Side-chain replacements in a minibinder directed at an actinomycete acyltransferase

The target was an acyltransferase from Actinomycetes.

Target sequence, possibly a single domain of the protein: MPRDRGDIMRVLRKIMNRLRASARGHHGAKLQPGVTMRGVGTYDLHRGAIIRRQARIHVGSGARLTVMRGAAVGTRNTINVEAGLTLHEGAELSWDVEIMDTDFHDIEYEDGRRHVRSAPISIGRHVLVGARAVILKGVTIGDGAIIAAGAVVTRDVEPGAIVAGNPARPVGRAASWR

Starting minibinder sequence: MEVLINNDRSRELMREMKAVLDGIDLSGYSKEHQEAARIVKEAAVNGDLARVARAGQAFLDAKN

The predicted pose of the binder on its target:
Amino acid sequence: MPRDRGDIMRVLRKIMNRLRASARGHHGAKLQPGVTMRGVGTYDLHRGAIIRRQARIHVGSGARLTVMRGAAVGTRNTINVEAGLTLHEGAELSWDVEIMDTDFHDIEYEDGRRHVRSAPISIGRHVLVGARAVILKGVTIGDGAIIAAGAVVTRDVEPGAIVAGNPARPVGRAASWR
Amino acid sequence: MEVLINNDRSRELMREMKAVLDGIDLSGYSKEHQEAARIVKEAAVNGDLARVARAGQAFLDAKN
């Protein structure tokens, strides 16, 4: 039994996070306070997945969000899924990240080329996505990559690459992160 | 309004919350903590998931 107030509050917070997830059918996952999960699509939250405080998520009809073991959606993230989004094992989204696998609108290009409105996003194992980064439709981020804070990712990222800027470009290689 | 599922795992977690609160001396906590804890314990026994969730969060948010 926890004895001091700090330990007691920590234990109760852990139970509450699990209760929020279990009450919504996501056994073994954790939902922190203020999380909204909307839309009629599929939420596939694995054991050990964490959705942090005030994240706002919408998964549209026919789309799937998968959050694997040890992966985390960060505080105040805004996530819109109309095609598909997978966070692989241990992927970590920092605070205020925005993910959109859709343009939300149909676009007619002047040159007549075909507009692809939505395309799935995959975020690889043990990827770190820095605070306030934006991940756009159809991007695959390879295992172990690091997305710098504030980066706007419009193209695939090679495994182990560090990318930065808007649009994001390679700036180095990662051996690890903690 | 989100629909909450009162399943075996949720019932187990509610019992765990009650057990933690039963094991502490709340006399040093604020009246807000004491009231929230009372509600959690009562709601957990009754299987009232929505009330446990609200009162449990109220306990965590209360100031001493």

All structures and binding effects described here, however plausible, were computed rather than measured.

Trial 1. The first variant carried p.Glu2Gln + p.Leu49Trp + p.Gln57Trp, and its predicted affinity was far worse than that of the starting design. Originally, binder Glu2 formed a salt bridge with target Arg24, binder Leu49 lay against target Leu19 and Ala23, and binder Gln57 hydrogen-bonded to target Arg20 while resting on Pro33. The variant could not be placed reliably on the target. The lost charge and the two bulky indole rings were all possible causes.

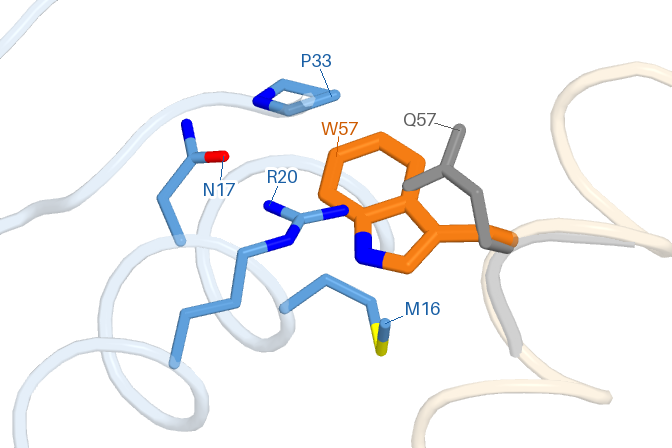
Binder p.Gln57Trp, overlaid on the earlier pose near target Arg20 and Pro33, with the old side chain in gray, the new in orange and target residues in blue. Throughout, dashed lines are the polar contacts of just the one model drawn; some don't hold up in repeat predictions, and the text doesn't count them.

Trial 2. Once p.Glu16Asp + p.Gly56Asn + p.Leu60Tyr was introduced, the modelled interaction was severely undermined. Binder Glu16 and Gly56 had only grazed target Ile15 and Met16, respectively, whereas Leu60, in the binder's third helix, had nestled among target Met9, Leu12, Arg13 and Met16. No dependable bound structure emerged. A poor fit of the larger tyrosine at this mostly nonpolar site was conceivable, but its effect was not isolated.

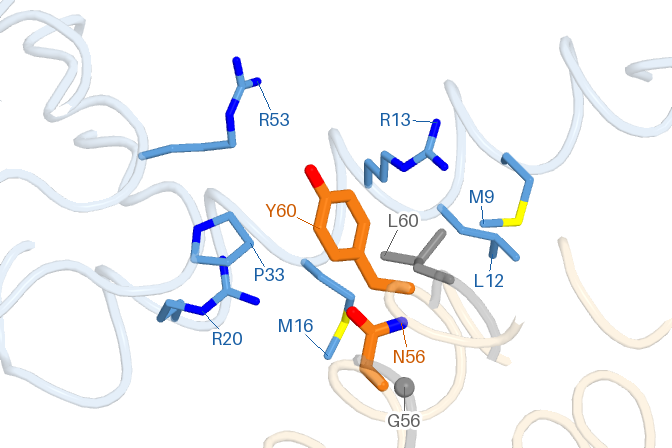
Binder p.Leu60Tyr + p.Gly56Asn beside target Met9, Leu12, Arg13 and Met16.

Trial 3. The net result of p.Lys41Ile was improved predicted binding. Neither lysine nor isoleucine at this position in the binder's second helix made persistent contact with the target, so the contacts did not explain the gain. The replacement was carried forward in the new running best.

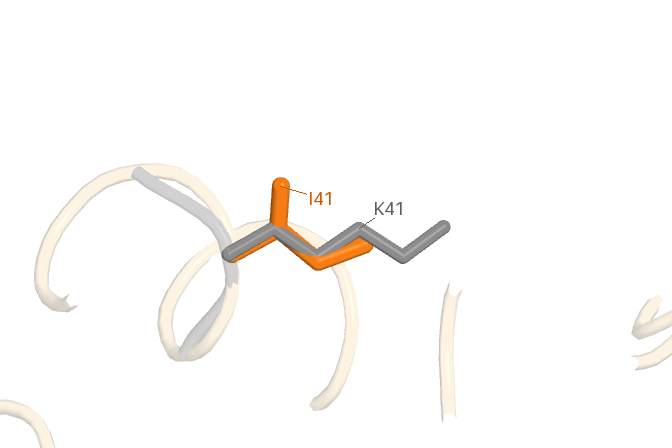
Binder p.Lys41Ile, with no target residue near enough to be drawn.

Trial 4. In essence, p.Leu13Tyr pushed predicted binding sharply downward. Leu13, in the binder's first helix, had fitted against Ile15, Arg18 and Leu19 on the target's helical surface, and the tyrosine variant had no well-defined placement. Because this replacement was made alone, it suggested that the site suited a compact aliphatic side chain better than a long aromatic one with a polar tip.

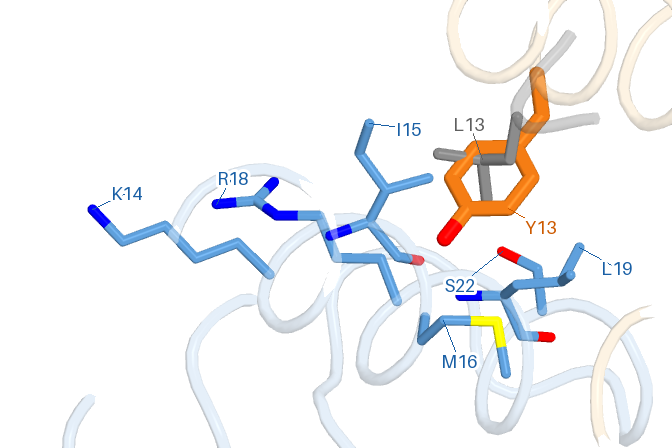
Binder p.Leu13Tyr, overlaid on the earlier pose near target Ile15, Arg18 and Leu19.

Trial 5. With p.Leu13Met + p.Leu60Glu, computed affinity worsened greatly. Both binder leucines had occupied largely hydrophobic sites, Leu13 by target Ile15 and Leu19 and Leu60 by target Met9, Leu12 and Met16. The new complex was too uncertain to interpret. Burying a carboxylate at position 60 would probably have been costly, although the methionine might also have contributed.

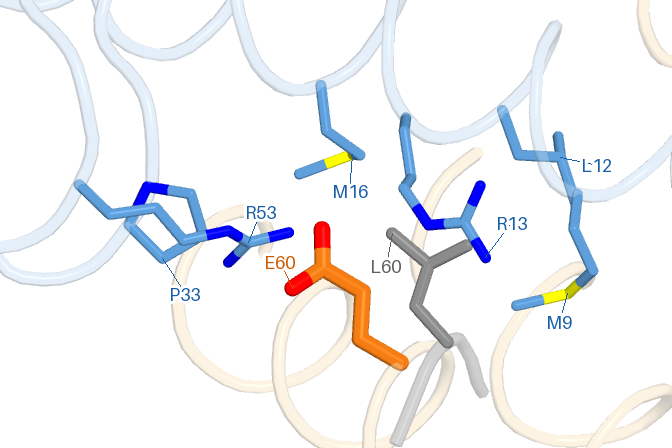
Binder p.Leu60Glu with target Met9, Leu12, Arg13 and Met16.

Trial 6. After p.Asn7Leu + p.Leu60Pro, the predicted interaction was much weaker, and no credible binding arrangement was found. Binder Asn7, in the loop before the first helix, had hydrogen-bonded to the backbone of target Ser22, which a leucine side chain cannot do. Proline, lacking an amide hydrogen, might also have distorted the binder's third helix where Leu60 had met the target.

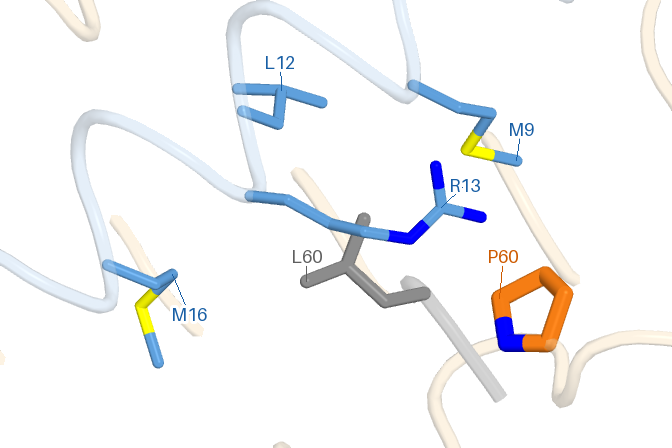
Binder p.Leu60Pro, overlaid on the earlier pose near target Met9, Leu12, Arg13 and Met16.

Trial 7. The overall effect of p.Asn7Thr + p.Val40Ile + p.Ala53Arg was far poorer predicted binding. In the running best, binder Asn7 bonded to target Ser22, binder Val40 had no lasting target contact, and binder Ala53 just reached target Met16. The variant's position on the target remained unresolved. An altered loop or a new positive charge near an arginine-rich target helix could have been responsible, but the replacements could not be separated.

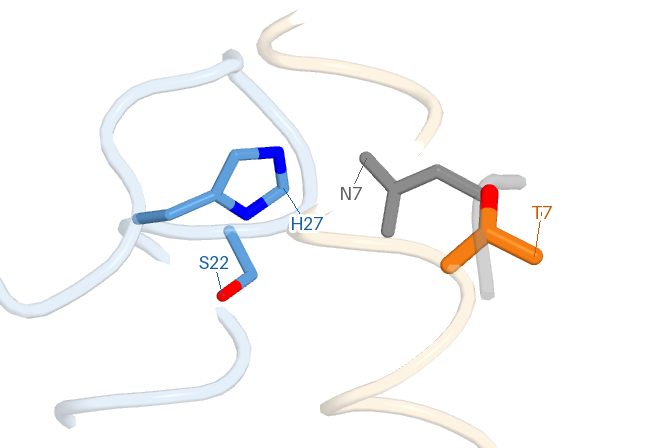
Binder p.Asn7Thr, overlaid on the earlier pose near target Ser22 and His27.

Trial 8. Taken together, p.Val52Phe + p.Ala53Met moved predicted binding upward. These neighbours in the binder's third helix had made only glancing contacts. Now binder Phe52 rested on target Leu19, and binder Met53 on target Leu19 and Arg20. Elsewhere, binder Met17 gained contact with target Leu12, while binder Met14 lost target Leu19. The larger nonpolar side chains probably filled spare room at the interface, though neither could be credited alone. Both entered the running best.

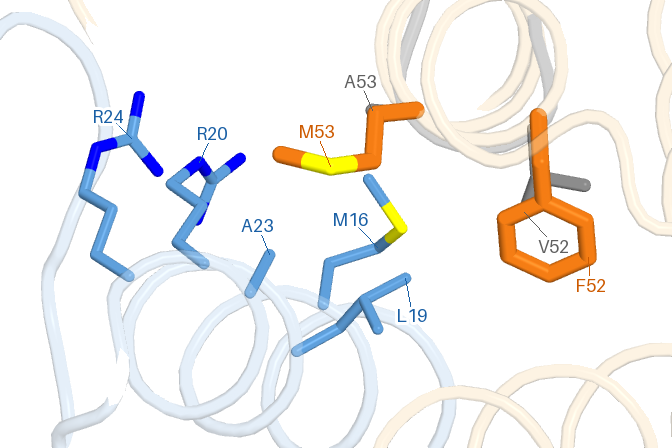
Binder p.Val52Phe + p.Ala53Met with target Met16, Leu19, Arg20 and Ala23.

Trial 9. When p.Asn7Thr was tested alone, predicted affinity worsened. Binder Asn7 had been hydrogen-bonded to both the backbone and the side chain of target Ser22, whereas Thr7 leaned against target His27. The shorter threonine apparently could not reproduce those bonds, and in this background the new contact did not seem to compensate.

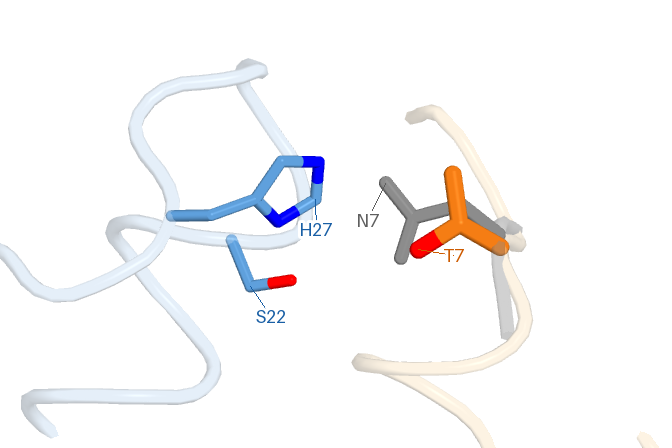
Binder p.Asn7Thr beside target Ser22 and His27.

Trial 10. Once p.Asn7Leu was made, the computed interaction was greatly weakened. Binder Leu7 gave up the bonds to target Ser22 and found no stable partner. Also lost were the salt bridge from binder Glu2 to target Arg24 and the backbone hydrogen bonds from binder Ile5 and Ser10 to target Ala23 and Ser22, respectively. A wholly nonpolar residue here appeared to unsettle the binder's N-terminal segment, which might explain why it fared worse than threonine.

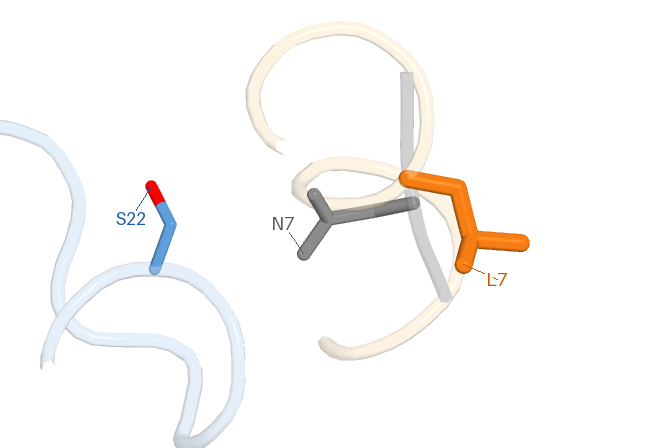
Binder p.Asn7Leu beside target Ser22.

Trial 11. On balance, p.Ser10Thr left predicted binding about the same. Ser10, in the binder's first helix, had hydrogen-bonded to target Ser22 and Ala23. Thr10 instead sat against target Leu19, Ser22 and Ala23, and binder Asn7 lost its own bonds to target Ser22. Packing by the added methyl group may have offset the polar losses. The running best was unchanged.

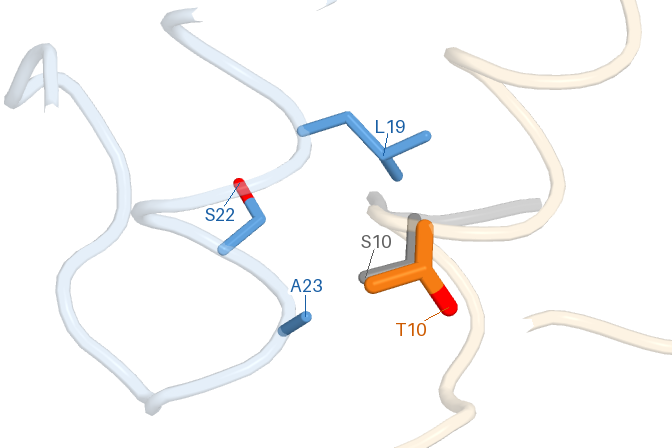
Binder p.Ser10Thr with target Leu19, Ser22 and Ala23.

Trial 12. In sum, p.Asn7Thr + p.Ser10Thr + p.Ala44Ser pushed expected binding upward. The hydrogen bonds of binder Asn7 and Ser10 gave way to a faint contact between Thr7 and target His27 and to packing of Thr10 against target Leu19, Ser22 and Ala23. Binder position 44, in the second helix, had no consistent target contact before or after. Since Thr10 alone had already displaced the Asn7 bonds, giving up asparagine may have cost little here, but a contribution from Ser44 could not be excluded. All three replacements were carried forward.

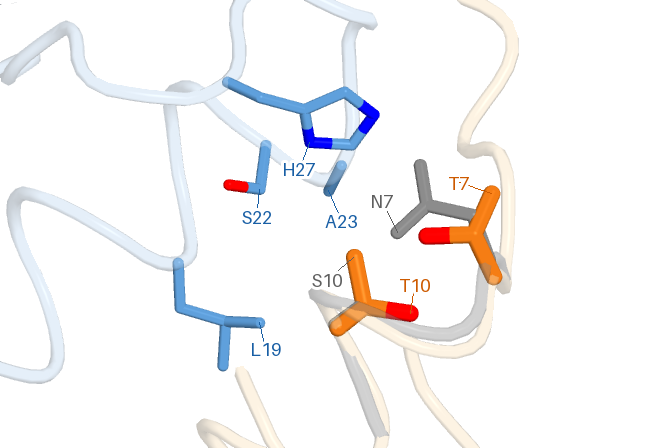
Binder p.Asn7Thr + p.Ser10Thr with target Leu19, Ser22, Ala23 and His27.

Trial 13. For p.Leu4Tyr + p.Leu60Tyr, modelled affinity fell below that of the running best. Binder loop position 4 shifted its contact from target Arg24 to Ala23. Binder Tyr60 retained target Arg13 but lost Met9, Leu12 and Met16. The loss of this hydrophobic packing was a likely cause, consistent with every earlier variant lacking Leu60, although none had changed that position alone.

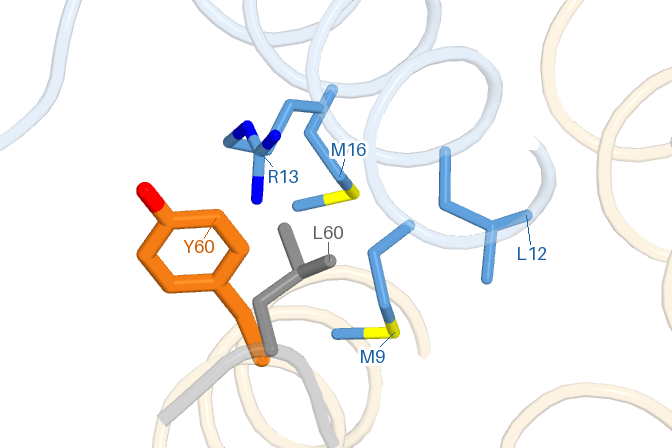
Binder p.Leu60Tyr with target Met9, Leu12, Arg13 and Met16.

Trial 14. With p.Ala19Gly + p.Phe59Arg + p.Asn64Trp in place, the predicted interaction was heavily undermined. Binder Phe59 had covered target Met9 and Leu12, but Arg59 held no regular contact. Binder position 64 exchanged a hydrogen bond to target Arg5 for packing against Met9, and binder position 19 lost a marginal contact with target Met1. Binder Leu21 gained target Leu12, while binder Leu60 lost target Arg13. Putting a charge in place of the aromatic ring plausibly hurt, and glycine might have loosened the first helix.

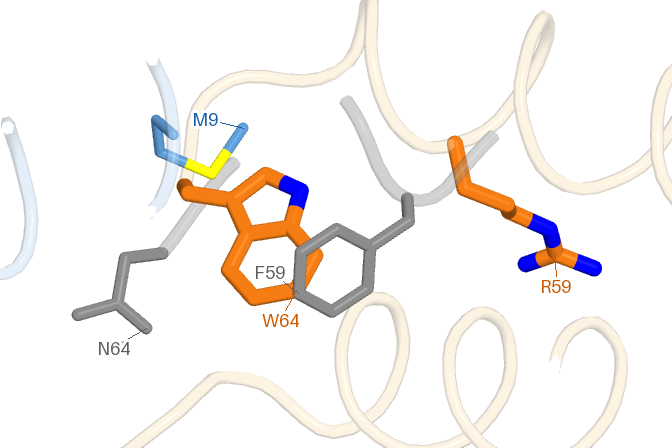
Binder p.Phe59Arg + p.Asn64Trp near target Met9, with the old binder overlaid on the new pose.

Trial 15. The outcome of p.Ile5Ser + p.Leu49Tyr was poorer predicted binding. Binder position 5 lost its main-chain hydrogen bond to target Ala23, and binder Tyr49 kept target Ala23 but not Leu19. The salt bridge from binder Glu2 to target Arg24 also disappeared, and binder Thr10 traded packing against target Leu19 and Ser22 for a hydrogen bond to the latter. New contacts of binder Met14 with target Leu19 and binder Met53 with target Met16 seemingly did not make up for the loosened loop.

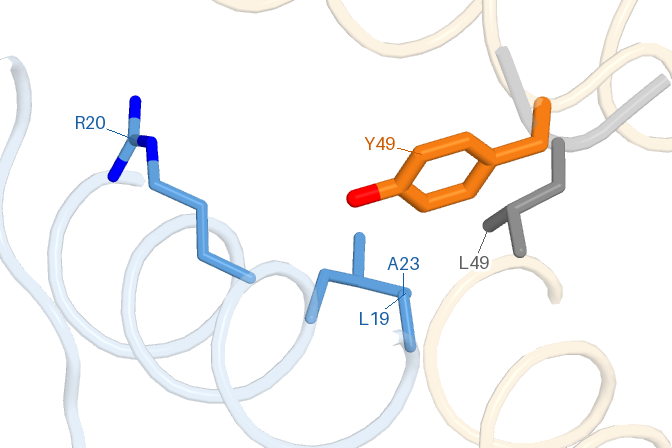
Binder p.Leu49Tyr with target Leu19, Arg20 and Ala23.

Trial 16. Essentially, p.Ile5Met + p.Phe52Met moved predicted binding in neither direction. Binder Met5 preserved the backbone bond to target Ala23, suggesting that another nonpolar side chain could support the loop. Binder Met52 only brushed target Met16 and Leu19, where phenylalanine had lain against Leu19. Binder Met14 regained target Leu19, perhaps in compensation, while binder Thr10 lost target Ala23. Neither replacement was retained.

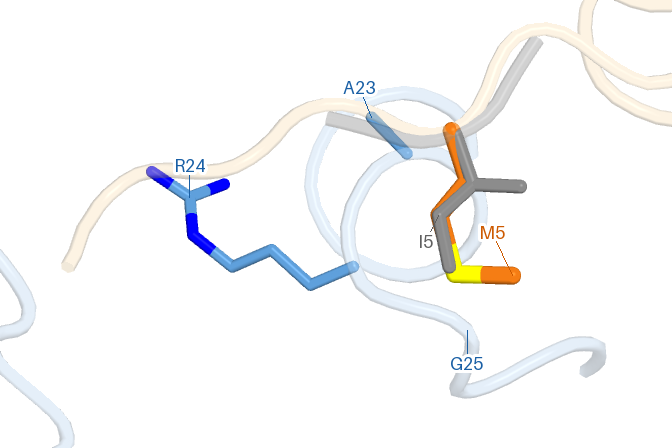
Binder p.Ile5Met with target Ala23, Arg24 and Gly25.

Trial 17. The variant bearing p.Arg9Phe + p.Leu21Pro had far lower computed affinity and no trustworthy bound structure. Binder Arg9 had touched target His27 while lying near the like charge of target Arg18, and binder Leu21 had scarcely reached target Leu12. Disruption of the first helix by proline might have outweighed any relief of repulsion, but the effect of phenylalanine itself remained unknown.

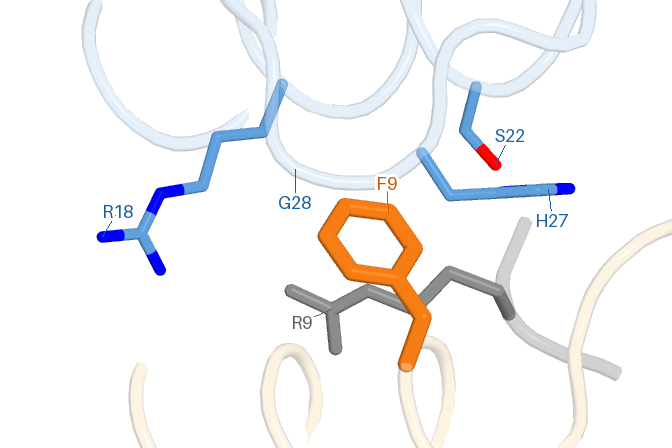
Binder p.Arg9Phe with target Arg18, Ser22 and His27.

The best design overall was that of trial 12, which was predicted to bind far better than the starting design. It carried p.Asn7Thr + p.Ser10Thr + p.Lys41Ile + p.Ala44Ser + p.Val52Phe + p.Ala53Met.

Final minibinder sequence: MEVLINTDRTRELMREMKAVLDGIDLSGYSKEHQEAARIVIEASVNGDLARFMRAGQAFLDAKN

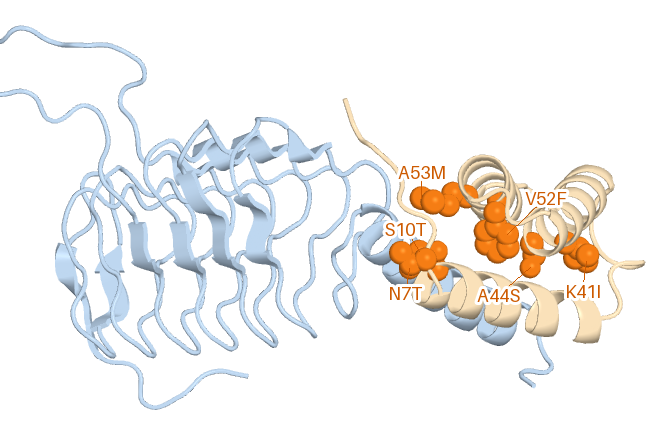
The whole final complex, with the target in pale blue, the binder in pale orange and side chains that differ from the start as orange spheres.

The predictions favored a binder that covered the target's helical face, notably Met9, Leu12, Ile15, Met16, Leu19 and Ala23, with closely fitting nonpolar side chains. On the binder, these were leucines at positions 13, 49 and 60, together with Met17, Val20, Phe59 and the enlarged pair Phe52 and Met53. Polar contacts bordered this core, with binder Glu2 and Glu16 forming salt bridges to target Arg24 and Arg18, and binder Gln57 and Asn64 hydrogen-bonding to target Arg20 and Arg5. Near the binder's N-terminus, the models favored isoleucine or methionine at position 5, with its backbone bonded to target Ala23, and small polar residues at positions 7 and 10. Threonines there were advantageous only when introduced together alongside Ser44, and binder Ile41 helped without a persistent target contact.

The predictions argued most directly against tyrosine at binder position 13 and leucine at position 7. With less certainty, because the evidence came from combined replacements, they also disfavored large aromatics at positions 49 and 60, charges at 59 and 60, serine at 5, and proline within the helices that faced the target.